Q: Which surface of the target does this binder cover? The target is a DUF91 domain-containing protein from the FCB group, possibly one domain of it, and the binder is a 72-residue minibinder.

Target: MSPNFGKPVSLNWNDVKNSETHFQAFILQNLQVENNNFYPEIFGRNIVWIGNEVFAGSGMQKIDLMTIEKINETRLLFRIIELKHPKSRMGLNFAKSQLEYYINWAREDVGGHIRGAFQFNIKPILLTLTRRFSSVSQNVRNEIQSLSSISFEPEIWEIDFTGKVNKVL

Starting binder: SQKKLLEFLAQFIEELDESGSDMTEEEKEEALAAALREAFEEDGEEVSEEEITFAKNLLFLSRRSDNFIFII

Here is the predicted structure of the unmutated complex.
Amino acid sequence: MSPNFGKPVSLNWNDVKNSETHFQAFILQNLQVENNNFYPEIFGRNIVWIGNEVFAGSGMQKIDLMTIEKINETRLLFRIIELKHPKSRMGLNFAKSQLEYYINWAREDVGGHIRGAFQFNIKPILLTLTRRFSSVSQNVRNEIQSLSSISFEPEIWEIDFTGKVNKVL
Amino acid sequence: SQKKLLEFLAQFIEELDESGSDMTEEEKEEALAAALREAFEEDGEEVSEEEITFAKNLLFLSRRSDNFIFII
Repeated sequence: MSPNFGKPVSLNWNDVKNSETHFQAFILQNLQVENNNFYPEIFGRNIVWIGNEVFAGSGMQKIDLMTIEKINETRLLFRIIELKHPKSRMGLNFAKSQLEYYINWAREDVGGHIRGAFQFNIKPILLTLTRRFSSVSQNVRNEIQSLSSISFEPEIWEIDFTGKVNKVL
Repeated sequence: SQKKLLEFLAQFIEELDESGSDMTEEEKEEALAAALREAFEEDGEEVSEEEITFAKNLLFLSRRSDNFIFII
């Protein structure tokens, strides 16, 4: 159970400093309360569903956040979002390989559930919480961009601890 | 209506969790489909196969998630 998730007092940006788990909980609470108005440029404008820690495949790997946007009556957009908190020891070095694994799982398994009824795209997003913008190296940008061969328009976003955003890719 | 479908699905998942059912994932999906058709028919409405497929996909993802929220 996420911190403060069932409590009357909502999380704030100061709580996000504590952990990636707090960051996930903060996002979920705000999407529920804001009714699609919480950073729609990142999470989607017409989302119908959001989940966290989504179990992908038979391994122990879980997608940090996933959203489903209904583009129209026949088209869905799945966002697969990898979160990086400044307290992460590995930083951004494995983001491409993590997202690649999730994209391949979703194309096969999620796609298999809906392929006859809907057209769909999978958008990988690297979302980093940062103390200072412009911290994403050119190598990481190139790695995430390379996911365009198996996915739809990869993105990289930075969010600082005051809630300001910067689109890197 | 999408709102009606999402509200029904949320209730269905809650009841499924409370029951402690031993159904397979395929059995759960077929139970959802049957329940949706029955609920819409009771209101004099039809649910499309696309709507049923959409609901099954949301059930699949919801049951694989630590937490999930339907945005209604």

A: It covers an exposed strand edge, target V48 to E53, and the neighbouring nonpolar surface from W49 across to W105, I114 and F118. The binder's final strand pairs with that edge, while its third helix lies over the nonpolar surface. All structures and binding outcomes here come from computation rather than experiment.

Q: Binder E50, in the third helix, rests against target A117 and F118. How would affinity compare with the replacement E50Q?

A: Predicted affinity is higher, and this variant becomes the running best. Q50 keeps the F118 contact and hydrogen bonds to the backbone of target E73 and A117. Removing a negative charge near E73 probably helps.

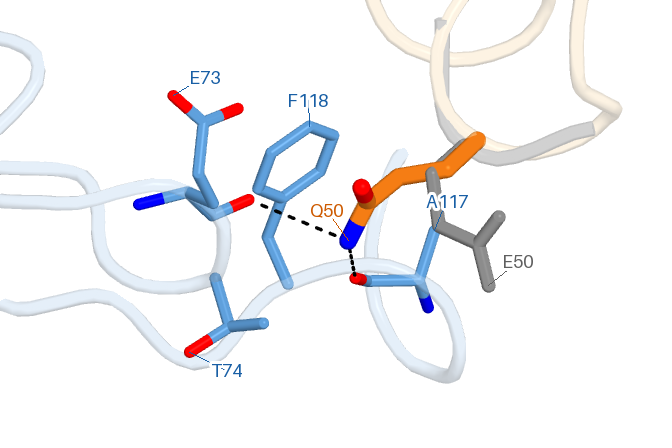
E50Q beside target E73, T74, A117 and F118, with the old side chain gray, the new one orange and target residues blue. Only one of the repeated predictions is pictured each time, with dashes for its possible hydrogen bonds; the description keeps to bonds found in a majority of the models.

Q: Binder D66, in the strand, pairs with the backbone of target N52 and E53 and forms a salt bridge with K62, but sits near E53's like charge. Would D66R hurt?

A: No real effect is predicted, so the running best stays. R66 keeps the backbone pairing and trades the K62 salt bridge for one with E53, perhaps an even exchange.

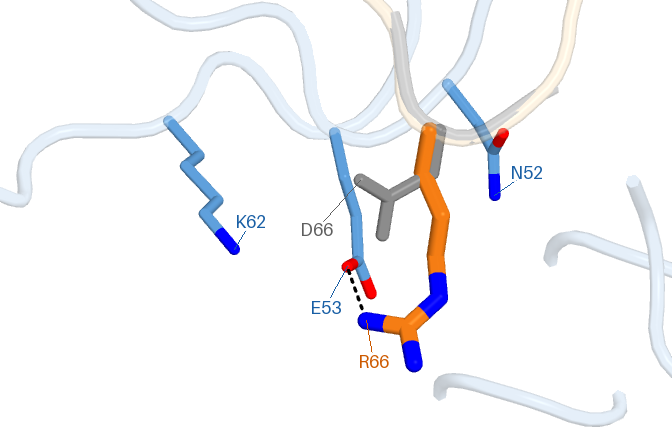
D66R with target N52, E53 and K62.

Q: Binder Q2 hydrogen bonds to target K70, F54 touches V48, L76 and F118, N57 meets H113 and I114, and I71 lies against I47 and V48. How does Q2K+F54Y+N57A+I71V affect recognition?

A: Predicted recognition suffers. K2 loses the K70 bond, Y54 loses V48, and A57 scarcely reaches the target, although V71 keeps its contacts and adds N35 and I50. A looser helix fit may be responsible, but no replacement is isolated.

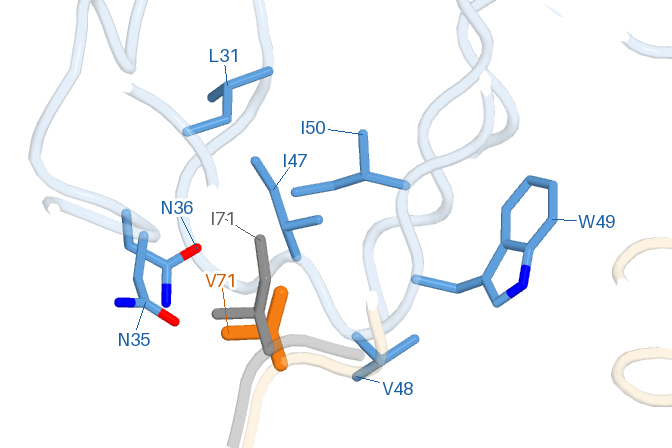
I71V with target N35, I47, V48 and I50.

Q: Binder N67 hydrogen bonds to target N52 through both backbone and side chain. Is binding impaired by N67G?

A: No, it is predicted to be preserved, and the running best is unchanged. Glycine keeps the backbone bonds, which suggests the side-chain bond is dispensable.

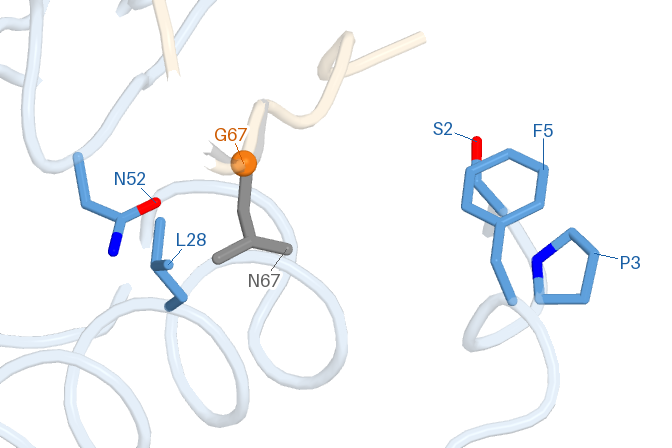
N67G with target P3, F5 and N52.

Q: Binder loop residue S65 grazes the target's strand edge, N67 bonds to N52, I69 nestles against F5, L28, Q32 and I50, and F70 touches W49. Is S65Q+N67M+I69R+F70L a gain, a loss or neutral?

A: A large predicted loss. Q65 gains contacts around target F55 and M67 keeps its backbone pairing. However, R69 gives up nonpolar contact with F5, L28 and I50 while bonding to Q32, and L70 hardly reaches W49. That lost packing is a plausible cause, though the helix's contacts shift too.

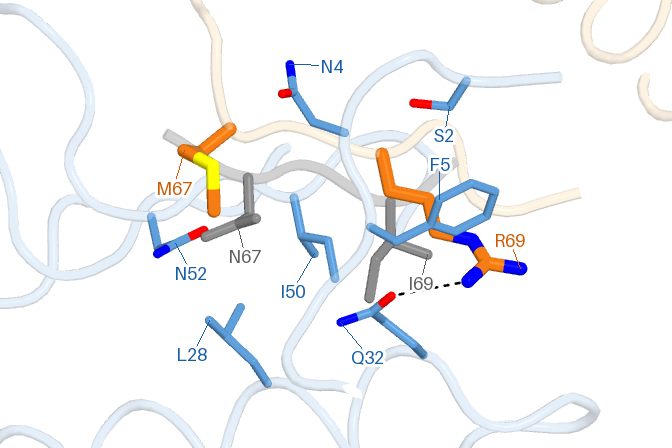
I69R and N67M with target F5, L28, Q32, I50 and N52.

Q: Binder L58, in the third helix, leans on target W49. Does L58G make it bind better?

A: No, predicted binding is far worse. G58 makes almost no contact with W49. Glycine probably leaves a gap beside the ring, and it may also destabilise the helix.

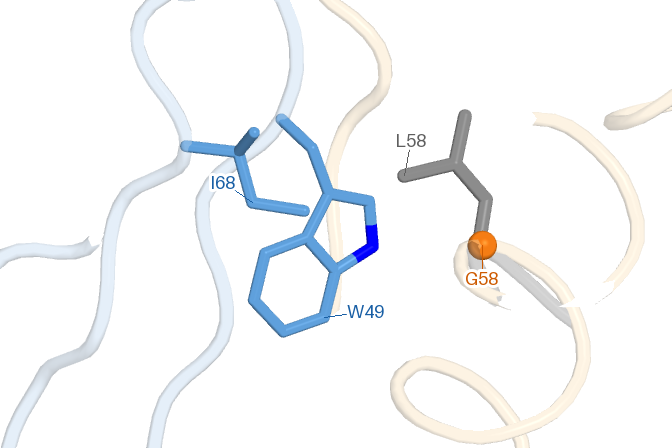
L58G with target W49 and I68.

Q: Binder L61 contacts target W49, M66 and I68, while R64 bonds to the backbone of F55 and G57 and touches W105. F70 meets W49, and I71 meets I47 and V48. How would affinity compare for L61Q+R64H+F70W+I71D?

A: It is predicted to be far lower. No reliable bound arrangement emerges, so there are no new contacts to read. Putting polar glutamine and charged aspartate at nonpolar sites could explain it, but their effects cannot be separated from the others.

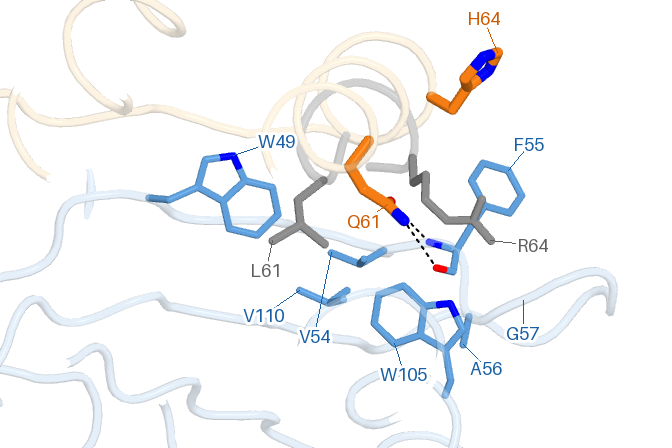
L61Q and R64H with target W49, F55, G57 and W105.

Q: Binder E29, in the second helix, only brushes target H113 in the running best. R64 bonds to F55 and G57, D66 pairs with N52 and E53, and I71 sits against I47 and V48. Would E29V+R64Y+D66Q+I71N hurt?

A: Yes, it is predicted to hurt badly. V29 touches target R115, Y64 keeps W105 and its backbone pairing with F55, and N71 adds hydrogen bonds to N36 and I47. But Q66 no longer pairs with N52 and E53, and binder L58 loses W49. These losses may outweigh the new bonds, with no single replacement clearly to blame.

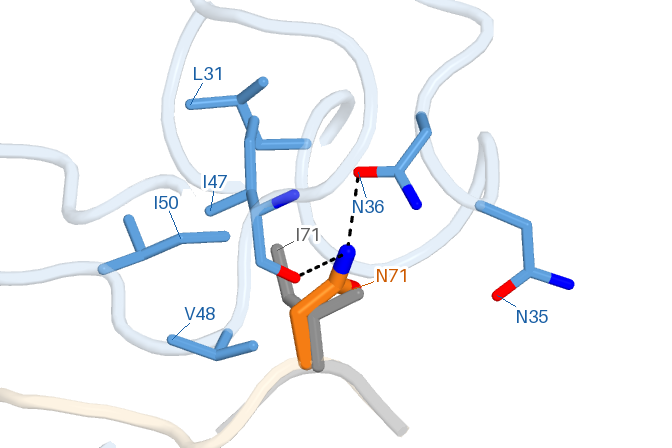
I71N with target N36, I47, V48 and I50.

Q: Binder S62, in the third helix, hydrogen bonds to target W49. What does S62F do to recognition?

A: Predicted recognition suffers greatly, and the binder has no dependable placement. Phenylalanine cannot make serine's side-chain hydrogen bond and is probably too bulky for the space.

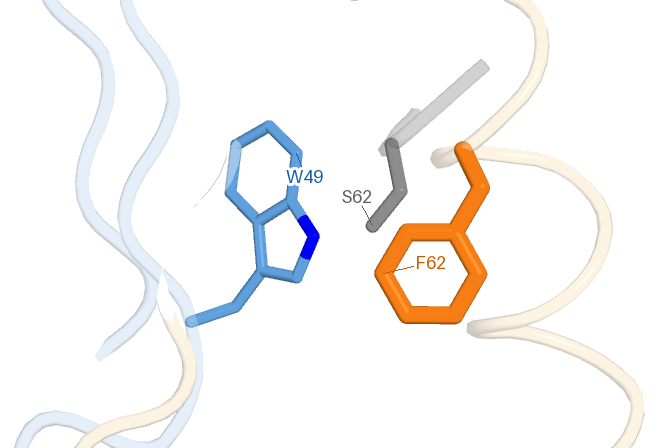
S62F with target W49.

Q: Binder F68, in the strand, also lies against target W49. Is binding impaired by F68L?

A: Yes, severely in the prediction, with no trustworthy complex to inspect. Leucine is still nonpolar, so the ring's size or flat shape may matter, either for meeting W49 or for holding the binder's strand in place.

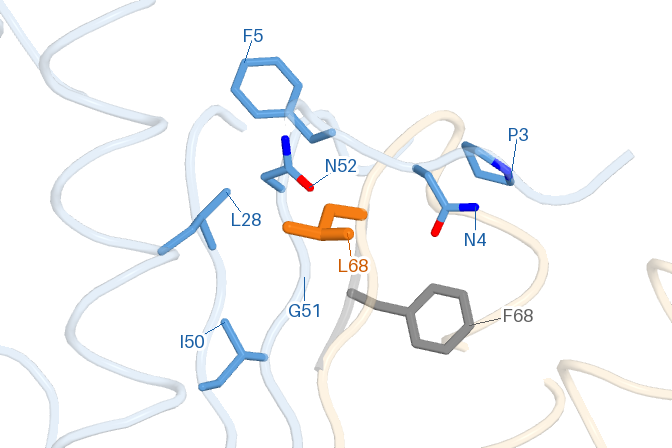
F68L with target F5, I50, G51 and N52.

Q: Binder I13, in the first helix, has no steady target contact. D66 pairs with target N52 and E53, and F68 and F70 both touch W49. How would you label I13L+D66E+F68D+F70H?

A: A large predicted loss, and the bound position is uncertain. Both phenylalanines beside target W49 become more polar. Since F68L alone is so costly, F68D is a likely contributor, though it is not isolated.

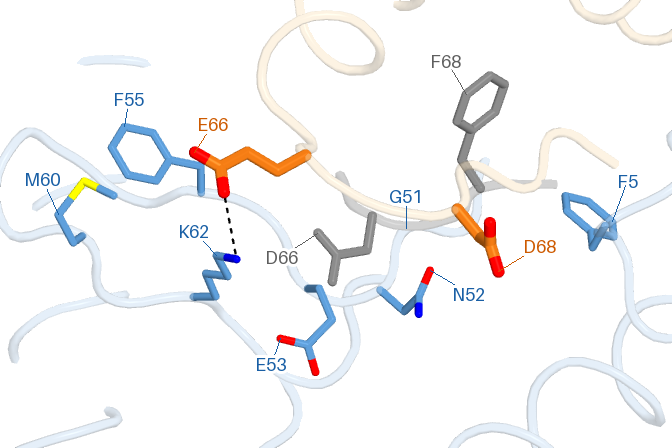
D66E and F68D with target G51, N52, E53 and K62.

Q: Binder Q50 bonds to the backbone of target E73 and A117 and touches F118. Does Q50L improve binding?

A: No, predicted binding stays about the same, and Q50 is kept. L50 loses the hydrogen bonds but lies against A117 and F118, and binder T53 also reaches F118. Nonpolar contact may make up the difference.

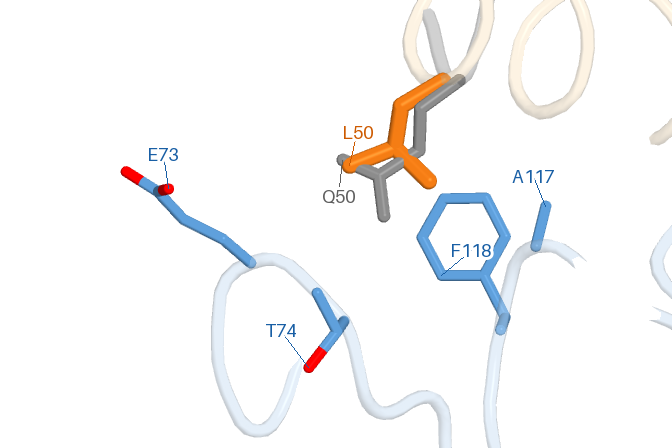
Q50L with target E73, A117 and F118.

Q: How would affinity compare if that same glutamine, with its backbone bonds and F118 contact, underwent Q50T?

A: Predicted affinity is comparable, so the running best stands. T50 keeps only the target F118 contact. This suggests that avoiding glutamate's charge matters more here than making glutamine's hydrogen bonds.

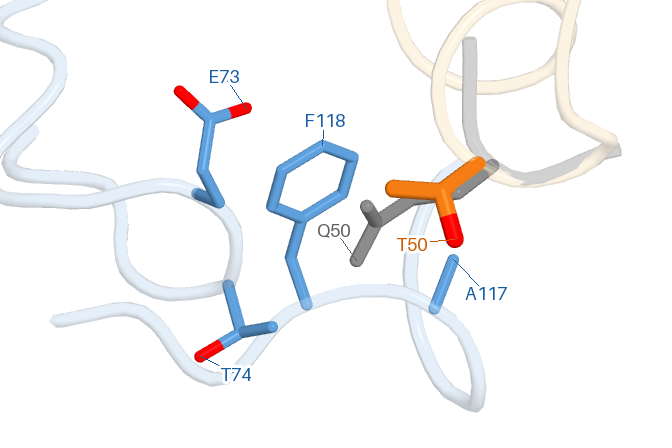
Q50T with target E73, A117 and F118.

Q: Binder L61 sits among target W49, M66 and I68. Would L61Y hurt?

A: Yes, it is predicted to hurt. Y61 keeps those neighbours and also reaches target F78, W105 and V110, but binder F60 and R64 lose W105, and Q2 loses K70. The larger ring probably displaces its neighbours, so touching more of the target need not mean a better fit.

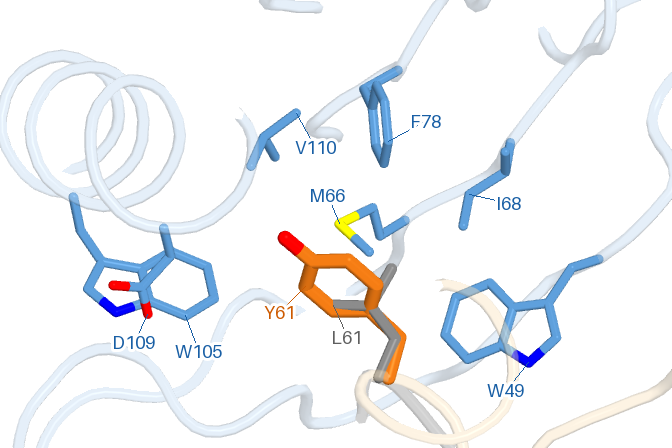
L61Y with target W49, M66, I68, F78, W105 and V110.

Q: Binder A10, in the first helix, has no steady target contact, N57 touches target H113 and I114, and D66 and N67 pair with the strand at N52 and E53. How does A10Q+N57L+D66R+N67G affect recognition?

A: Predicted recognition improves, and all four replacements enter the running best. L57 lies against target F78 and I114, R66 forms a salt bridge with E53, G67 keeps the backbone bonds, and Q10 stays off the interface. D66R and N67G are each neutral alone, so leucine's fit to a nonpolar patch is a plausible explanation, but N57L is not isolated.

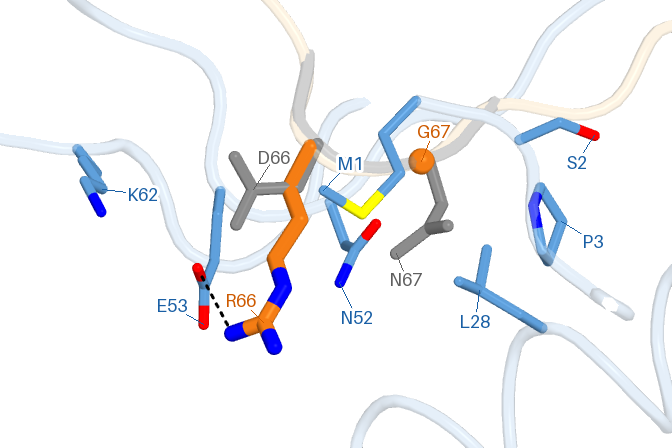
D66R and N67G with target N52, E53 and K62.

Q: In this running best, binder F8 has no steady target contact, Q50 bonds to target E73 and A117, R66 has its E53 salt bridge, and I71 touches I47 and V48. Is binding impaired by F8I+Q50R+R66A+I71V?

A: No, it is predicted to be preserved, though the variant is not carried forward. I8 stays off the interface, R50 keeps A117 and F118, and V71 retains isoleucine's contacts. A66 loses the salt bridge but still pairs with the strand, suggesting that its backbone matters more than its charge.

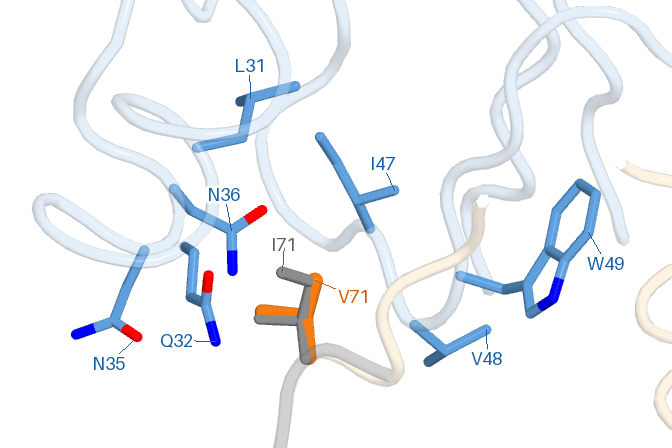
I71V with target N35, I47 and V48.

Q: Binder R64 pairs with the backbone of target F55, bonds through its side chain to F55 and G57, and touches F55 and W105. Is R64L a gain, a loss or neutral?

A: Neutral in the prediction, so R64 stays. L64 loses the side-chain bonds but keeps the backbone pairing and the W105 contact, which appear to be enough.

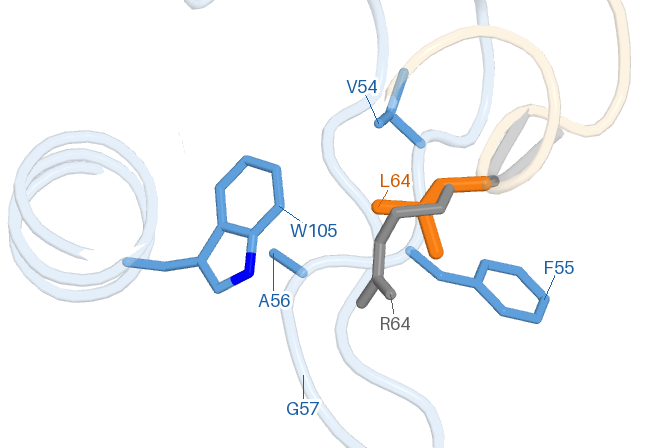
R64L with target F55, G57 and W105.

Q: Binder F60, in the third helix, rests against target W105, D109 and H113. Does F60M make it bind better?

A: No, predicted binding is about the same, and F60 is retained. M60 touches only H113. The contacts do not explain why losing the others costs so little.

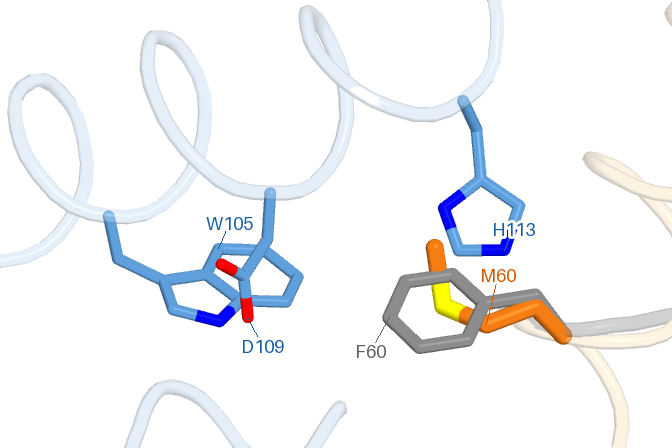
F60M with target W105, D109 and H113.

Q: Which design is best overall?

A: The one carrying A10Q+E50Q+N57L+D66R+N67G. It is predicted to bind better than the starting binder, and its interface is modelled with confidence.

Final binder: SQKKLLEFLQQFIEELDESGSDMTEEEKEEALAAALREAFEEDGEEVSEQEITFAKLLLFLSRRSRGFIFII

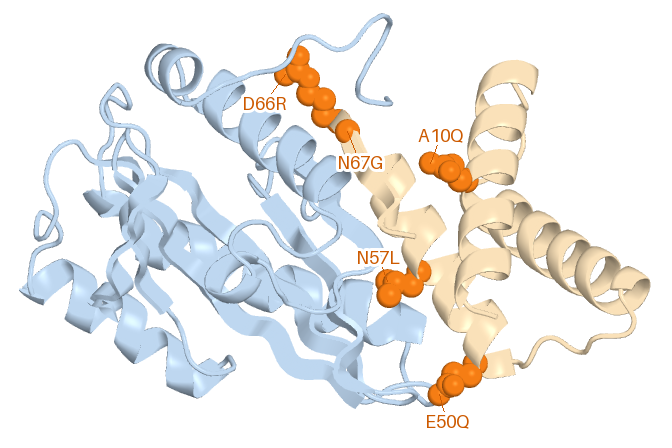
The whole final complex, with the target pale blue, the binder pale orange and the side chains that differ from the start as orange spheres.

Q: What does this target want from a binder?

A: The predictions favor a close fit around target W49: leucine at binder positions 58 and 61, a small hydrogen-bonding serine at 62, and phenylalanine at 68. They also favor a strand that keeps its backbone pairing along target V48 to E53. Nonpolar side chains at binder 54, 57, 69, 70 and 71 look suitable, although that evidence comes only from combined replacements.

Binder positions 60, 64, 66 and 67 each accept a different side chain, and position 50 accepts several in preference to glutamate. Around target W49, the predictions argue against removing a side chain, crowding in a larger ring or swapping nonpolar contact for polar groups.